Mutating a minibinder against a CBM2 domain-containing protein

The target was a CBM2 domain-containing protein from an Actinomycetota bacterium, possibly just one domain of it. The site was a set of β-strands and the loops beside them.

Target sequence: MNSAPGQPIAMGLNTSVSTRQVSIVDGTKVKVGVSGSYNINFSAQLLHTSNDATSVDIWLRVNGSDVPASNTQLNFSKKDERYIAAWNFMVDLQANDYVQLMWFSNEPTMRLAYSGPGIAPVRPAVPSLIVTINQVG

Starting binder, 74 residues: ENPYDFLDNFPEEAREVLKNLPEQPKEQVREKYEQMSEEEIKEVTVENIPLPDGRIVLVTFPKGGRYTFIIIDQ

Structure prediction before any mutation:
Amino acid sequence: MNSAPGQPIAMGLNTSVSTRQVSIVDGTKVKVGVSGSYNINFSAQLLHTSNDATSVDIWLRVNGSDVPASNTQLNFSKKDERYIAAWNFMVDLQANDYVQLMWFSNEPTMRLAYSGPGIAPVRPAVPSLIVTINQVG
Amino acid sequence: ENPYDFLDNFPEEAREVLKNLPEQPKEQVREKYEQMSEEEIKEVTVENIPLPDGRIVLVTFPKGGRYTFIIIDQ
């Protein structure tokens, strides 16, 4: 999935699924069914596909509102440069709250990139995005 | 040496699901594994929900709660 010019976007989970505790809603929202304190980890494979220097911002929204001070900025300067952005958020959520991983780059070709399995040597695929959610309290 | 040989200590029905997790989820399972007794490890359950563009893996720890791993393969 690519960034959009001039607009923050939510990272796509590209599915809608309901489990007993956690649901994916509208393809970007991770909705919880139980009030509590949550750990939210992610791993995003970023690929810079242009020669233009750029930055990527990544932060969290809860129920459509940006979480204060949750943004981290990454800088890219080389074409085909890859970086794995991976950290966590700790948030208190009420039942039926949802969260979204937000990102922004002024470079529209910045990607969250899937890499298929390798064959020389054999190696597993690299997911474009991994999200973990678990209740800690 | 395989850093994930510890996954062989989980119940047989959980092993393949856990071994097929990406590295970041596997490290989260390791953290929980290091806090559990041998009896607790045998109580861990998993559910793998295949999706067109990835999968969701639920791992339930007897005293550590449920982890939901959402994995996007697009």
């Amino acid at each position: 999935m690519n960034s959009a010019p001039g607009q923050p976007i939510a990272m796509g989970l590209n599915t809608s699924v309901s489990t007993r505790q956690v649901s994916i809603v509208d393809g970007t929202k991770v909705k919880v069914g139980v009030s509590g304190s949550y750990n939210i980890n992610f791993s995003a494979q970023l690929l810079h596909t242009s020669n233009d220097a750029t930055s990527v911002d990544i932060w969290l929204r809860v129920n459509g509102s940006d979480v204060p001070a949750s943004n981290t900025q990454l800088n890219f300067s080389k074409k085909d440069e890859r970086y794995i952005a991976a950290w966590n958020f700790m948030v208190d959520l009420q039942a039926n709250d949802y969260v979204q991983l937000m990102w922004f780059s002024n470079e529209p070709t910045m990607r969250l990139a899937y890499s298929g399995p390798g064959i020389a040597p054999v190696r597993p695929a690299v997911p474009s995005l991994i999200v973990t959610i678990n209740q800690v309290g | 040496e395989n850093p994930y040989d510890f996954l062989d200590n989980f119940p047989e029905e959980a092993r393949e699901v856990l071994k097929n997790l990406p590295e970041q989820p596997k490290e989260q399972v390791r953290e929980k594994y290091e806090q559990m007794s041998e009896e607790e490890i045998k109580e861990v359950t998993v559910e793998n929900i295949p999706l067109p563009d990835g999968r969701i893996v639920l791992v339930t720890f007897p005293k550590g709660g449920r982890y939901t791993f959402i994995i996007i393969d697009q």

At the start, the binder's third strand paired with the target's S128–I133 stretch through backbone hydrogen bonds from T68, I70 and I72. Its third helix lay against target I130 and T132, and its second strand faced the loop carrying target V17 and T19. All structures and effects on binding here were computational predictions, not measurements.

Trial 1, D73P, gave a predicted loss against the starting design. In the binder's C-terminal tail, proline kept the aspartate's packing on target Y114 and added a backbone hydrogen bond with target S128, while binder Q74 also gained contacts. These additions did not explain the loss.

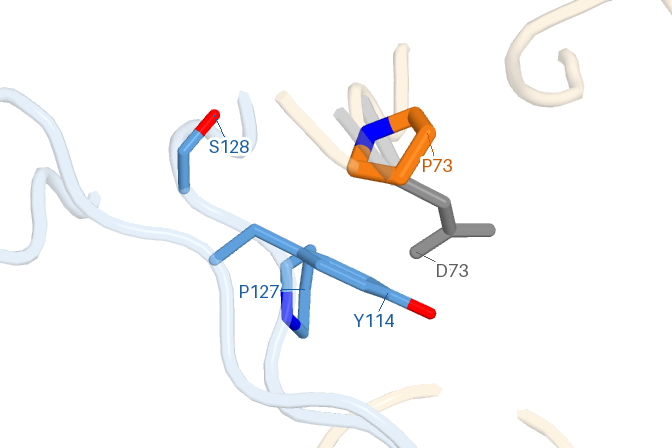
D73P near target Y114, P127 and S128, with the old side chain gray, the new one orange and target residues blue. In every panel, a dashed line is a polar contact in that particular model; the text goes by what most predictions agree on, which may be fewer bonds.

In trial 2, L58H left predicted affinity about the same. Both side chains rested on target T19 from the second strand, suggesting that this contact did not require leucine. The starting design remained the running best.

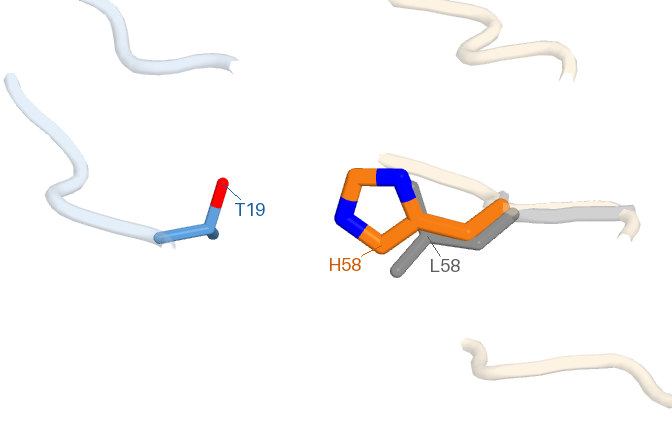
L58H beside target T19.

Trial 3, R66M, brought a predicted gain. The arginine, on the third strand, had held a positive charge close to target R20, whereas methionine packed against R20 and Q21. Replacing a likely repulsion with a neutral, flexible side chain probably accounted for the gain, and this design became the running best.

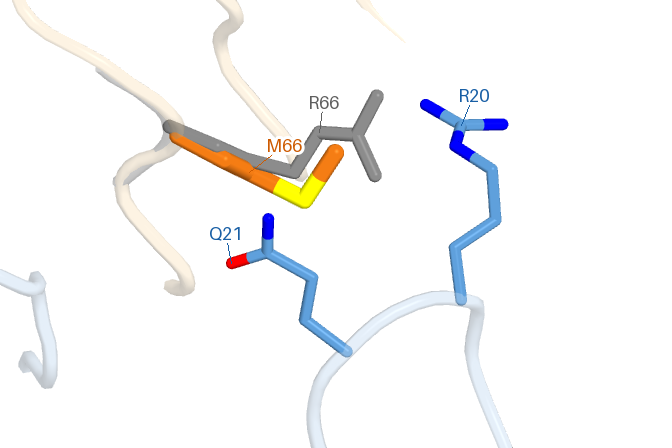
R66M with target R20 and Q21.

Trial 4 introduced F69E, and predicted affinity was far lower. The phenylalanine had covered target T132 from the middle of the pairing strand; with glutamate, the binder could not be placed reliably. A charge was probably a poor substitute for that broad nonpolar surface.

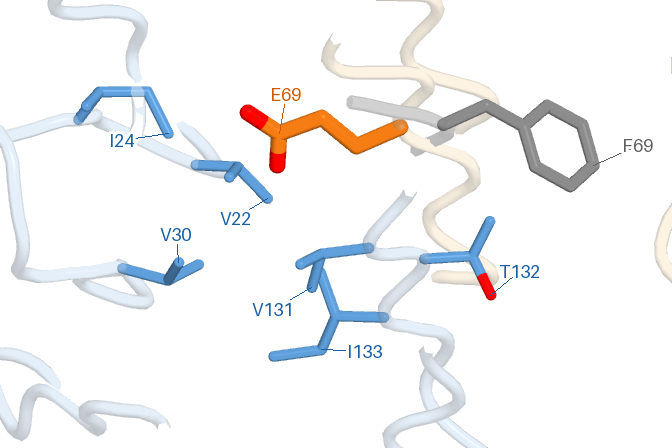
F69E with target V22, I24, V30 and V131–I133.

Trial 5, Q24S, was expected to make little difference. The glutamine, on the third helix, had hydrogen-bonded to target N41 and S43, while the shorter serine only grazed N41. Those bonds apparently contributed little, and the mutation was not kept.

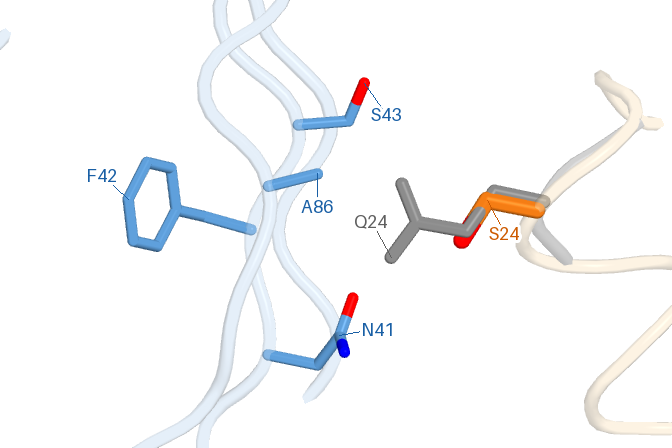
Q24S near target N41, F42, S43 and A86.

With I49T in trial 6, predicted affinity was essentially unchanged. This first-strand isoleucine had only brushed target T19, and threonine was similarly marginal against V17 and T19. Nearby contacts shifted, but the R66M design remained the running best.

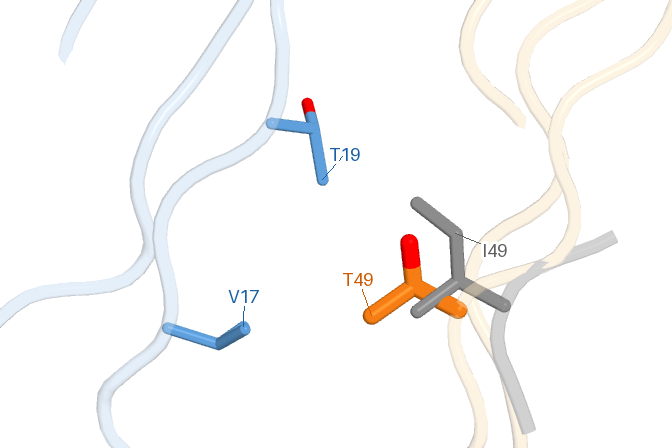
I49T beside target V17 and T19.

Trial 7 combined P25F and I71V, for a large predicted loss. Binder P25, in the third helix, had sat on target I130, and I71, in the pairing strand, on target P127. No dependable binding arrangement emerged. Either crowding by the ring or reduced packing by valine could have been responsible.

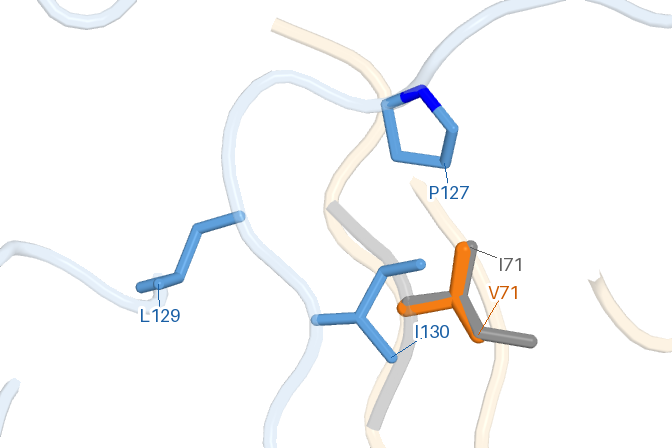
I71V with target P127, L129 and I130.

Trial 8, E47Q, was expected to hurt badly. The first-strand glutamate had formed a salt bridge with target R20, and glutamine held no stable contact with the target. Since the two are nearly the same size, the missing charge was the likely cause.

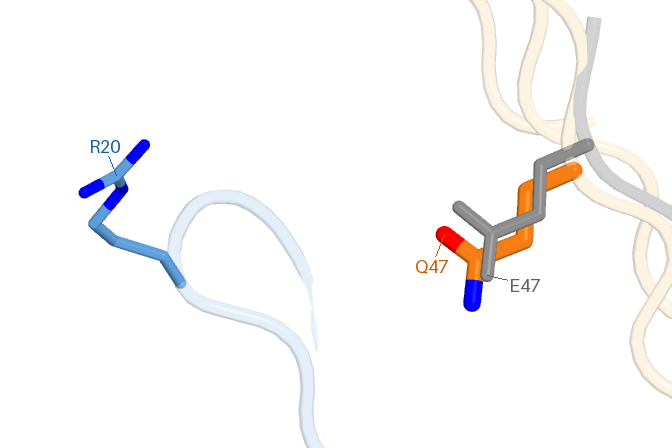
E47Q and target R20.

Trial 9, E47L, also produced a large predicted loss. Leucine could not replace the salt bridge to target R20, and the binder's placement became uncertain. Both mutations pointed to a need for negative charge here in this design.

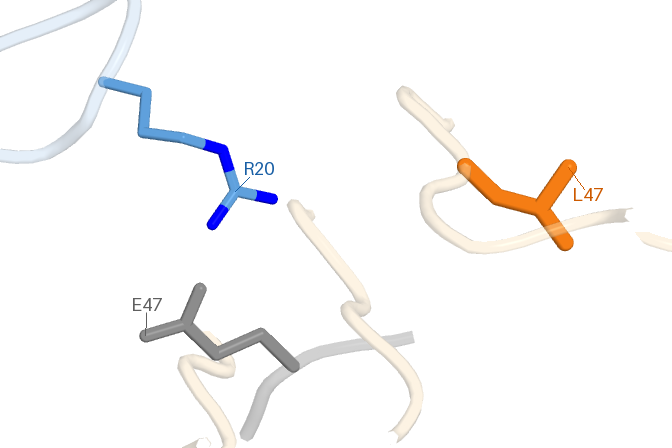
E47L laid onto the earlier design's pose, beside target R20.

In trial 10, I70F with Q74F made predicted affinity much lower. On the pairing strand, F70 retained the isoleucine's contacts with target I24 and V131 and reached V22 and V30 too. In the tail, F74 added packing against target G12 and L13. The extra contacts did not account for the result; one or both rings may have been too bulky.

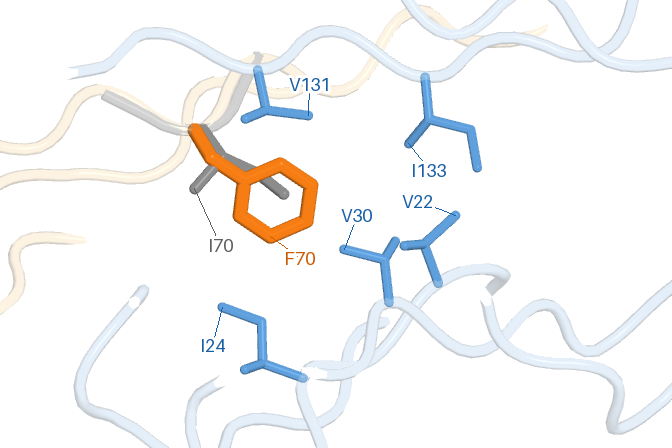
I70F among target V22, I24, V30, V131 and I133.

Trial 11, I72F, gave a predicted loss. At the end of the pairing strand, phenylalanine preserved the backbone bonds and the packing on target L13 and L129, and also reached target M1. Binder D73 lost its contact with target Y114, however, so accommodating the ring may have displaced the tail.

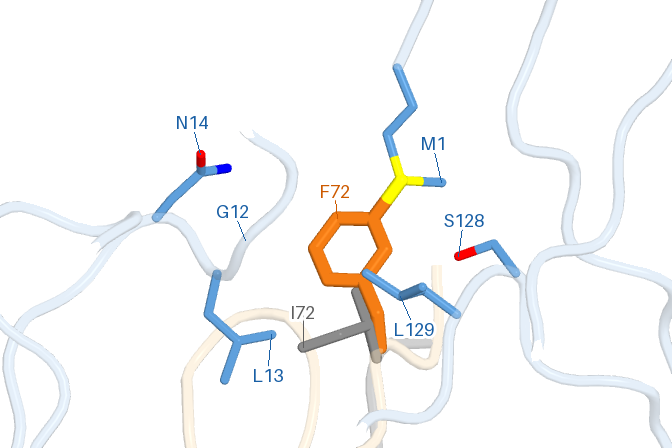
I72F with target M1, G12–N14, S128 and L129.

Trial 12 paired P22T with Q74I and was expected to hurt greatly. Binder P22, in the loop before the third helix, had rested on target I130, while the backbone of Q74 had bonded to target S128. The modelled complex was too uncertain to interpret, and neither mutation could be singled out.

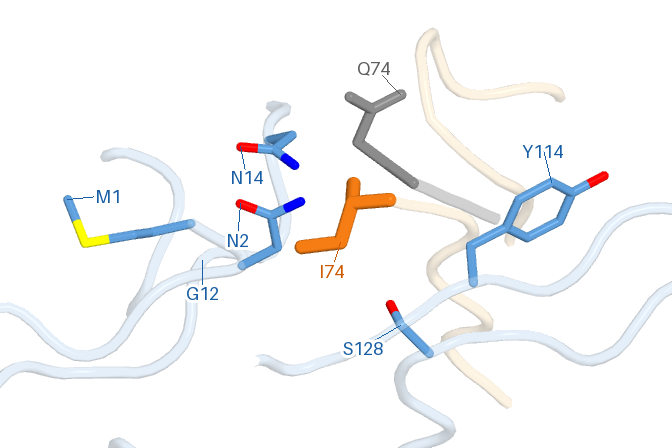
Q74I near target M1, G12, N14, Y114 and S128.

Trial 13, Q24D with L58I, brought no appreciable predicted change. Aspartate traded the glutamine's hydrogen bonds for simple contact with target S43, and isoleucine lay on target T19 as leucine had. Both positions again seemed tolerant, and neither mutation was carried forward.

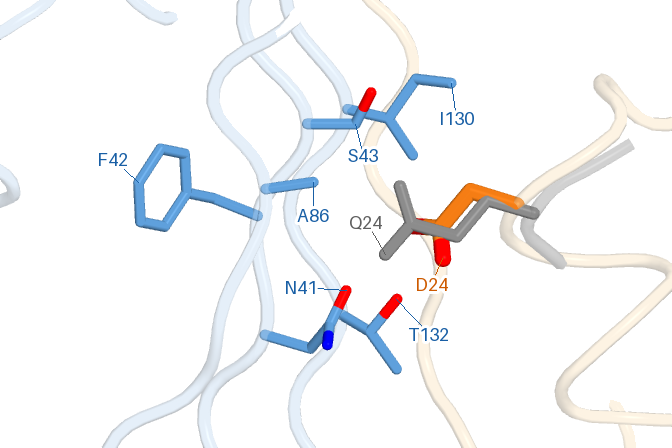
Q24D with target N41, S43, A86, I130 and T132.

Trial 14 combined D53T and L58E, and predicted affinity was higher. In a binder loop, D53 had scarcely reached target N14; threonine packed against it and hydrogen-bonded to the backbone of target L13. Where leucine had simply leaned on target T19, E58 packed along T19–Q21 and hydrogen-bonded to T19 and the backbone of R20 and Q21. A carboxylate suits such a run of hydroxyl and amide donors. Binder M66 and T68 also gained hydrogen bonds to target Q21. The credit could not be divided, and both mutations joined R66M in the running best.

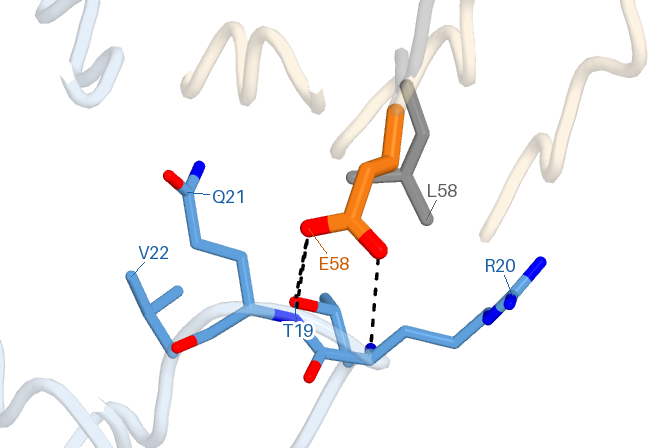
L58E alongside target T19, R20, Q21 and V22.

Trial 15, I72N with Q74G, led to a predicted loss. Asparagine kept the strand pairing and bonded to the backbone of target G12, but gave up the isoleucine's packing on target L13. Glycine lost the tail's bond to target S128. Reduced hydrophobic contact, a looser tail or both could explain this.

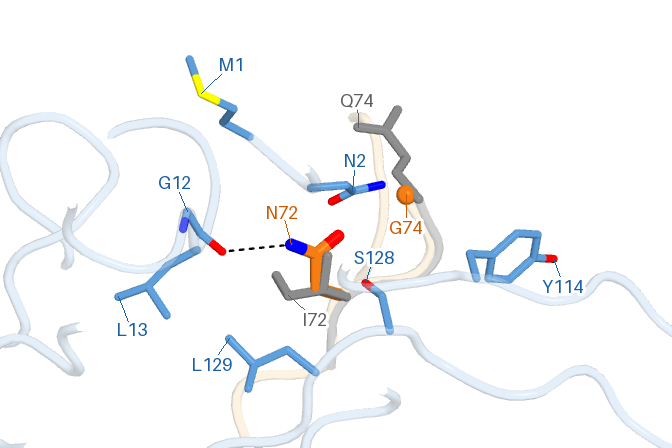
I72N and Q74G near target G12, L13, Y114, S128 and L129.

In trial 16, P22L and Q24F together gave a large predicted loss. The proline had fitted against target P127 and I130, while the glutamine by now only skimmed target N41, S43 and A86. The variant had no convincing docked position. Losing the proline's rigidity or adding bulk might have disturbed the start of the helix.

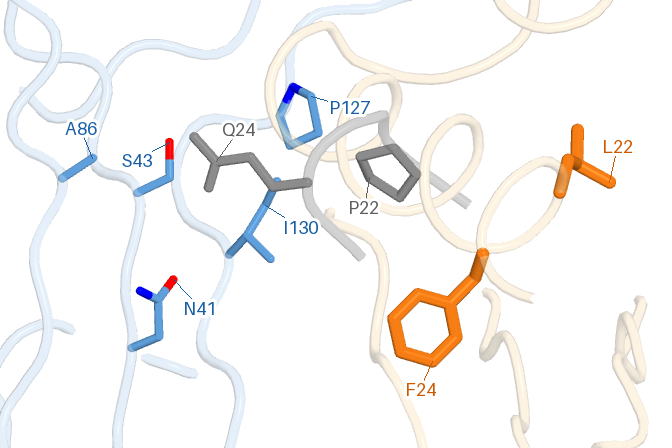
P22L and Q24F laid onto the earlier design's pose, with target N41, S43, A86, P127 and I130.

Trial 17, T68V, lowered predicted affinity sharply. Valine has almost the shape of threonine, and it kept both the packing on target V22 and the strand bond with target I133. Without the hydroxyl, though, the bond to target Q21 vanished. So did the bonds from binder E58 and M66 to Q21, and from binder Y67 to target N134. That one hydroxyl appeared to organize a wider polar network.

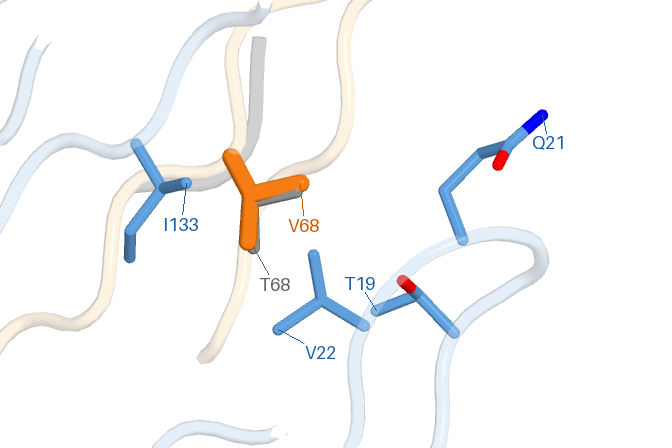
T68V with target T19, Q21, V22 and I133.

Trial 18, P22A with Y67H, was expected to hurt severely. The proline had contacted target P127 and I130, and the third-strand tyrosine had both packed against and hydrogen-bonded to target N134. No reliable complex was obtained. Every variant lacking P22 had fared badly, but each carried a second mutation, so the proline's importance remained an inference.

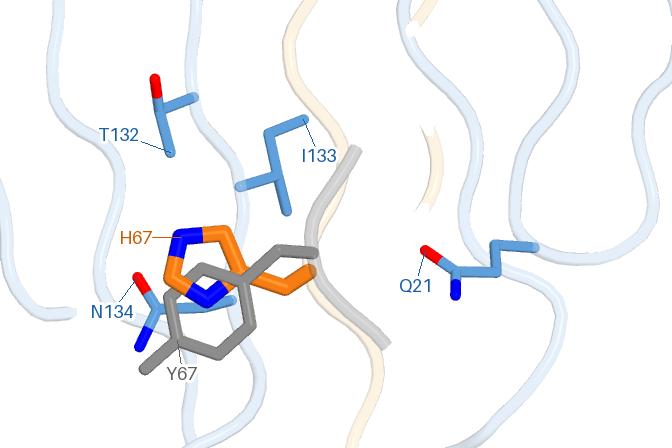
Y67H near target Q21 and T132–N134.

Trial 19, E58R, gave a predicted loss. Arginine still bonded to target T19 and the R20 backbone, but brought its positive charge near R20 and no longer engaged Q21. Binder M66 and T68 lost their bonds to Q21 too, although binder E47 regained a salt bridge with R20. Repulsion and a disrupted network were the likely costs, and glutamate stayed.

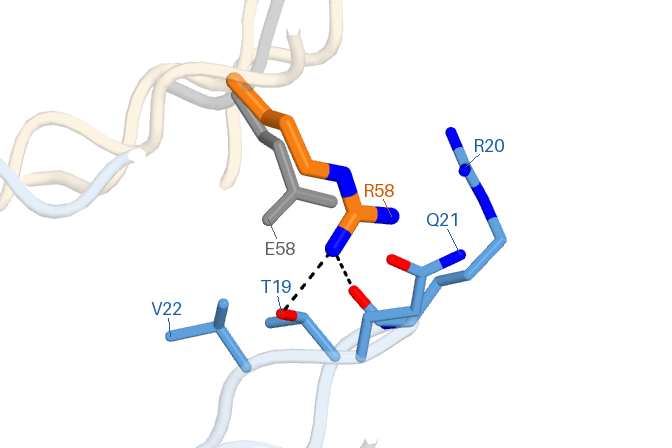
E58R alongside target T19, R20, Q21 and V22.

The best design overall came from trial 14 and carried D53T, L58E and R66M. Its predicted affinity was far higher than that of the starting binder, and its interface was modelled with confidence.

Final binder: ENPYDFLDNFPEEAREVLKNLPEQPKEQVREKYEQMSEEEIKEVTVENIPLPTGRIVEVTFPKGGMYTFIIIDQ

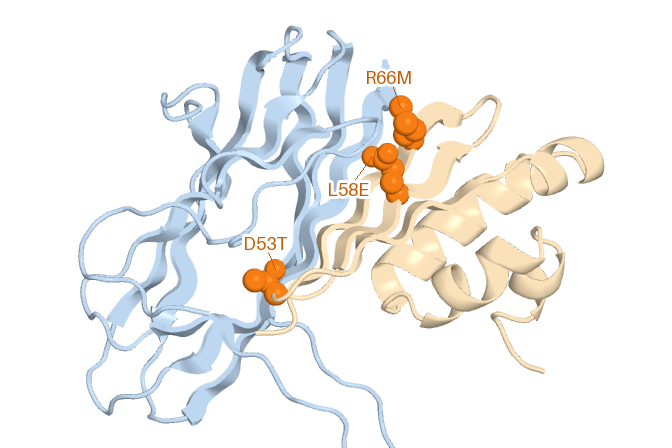
The whole final complex, with the target pale blue, the binder pale orange and the side chains of D53T, L58E and R66M as orange spheres.

Against this target, the predictions favored a binder strand paired with target S128–I133, with F69 covering target T132 and isoleucines at binder positions 70 and 72 meeting target L13, I24, L129 and V131. Variants with a charge at 69, a ring at 70 or 72, or asparagine at 72 were disfavored, even when they added contacts. Binder P22, P25, Y67, I70, I71 and Q74 looked worth keeping, though they were changed only in pairs. Position 24 tolerated smaller polar residues and 49 tolerated threonine, whereas proline at 73 was expected to hurt.

Around target T19–Q21, the predictions favored glutamates at binder positions 47 and 58, a neutral methionine at 66 and the threonine hydroxyl at 68, with T53 a possible further help against target L13 and N14. They argued against placing positive charge near target R20, neutralizing binder E47, or breaking the hydrogen bonds around target Q21.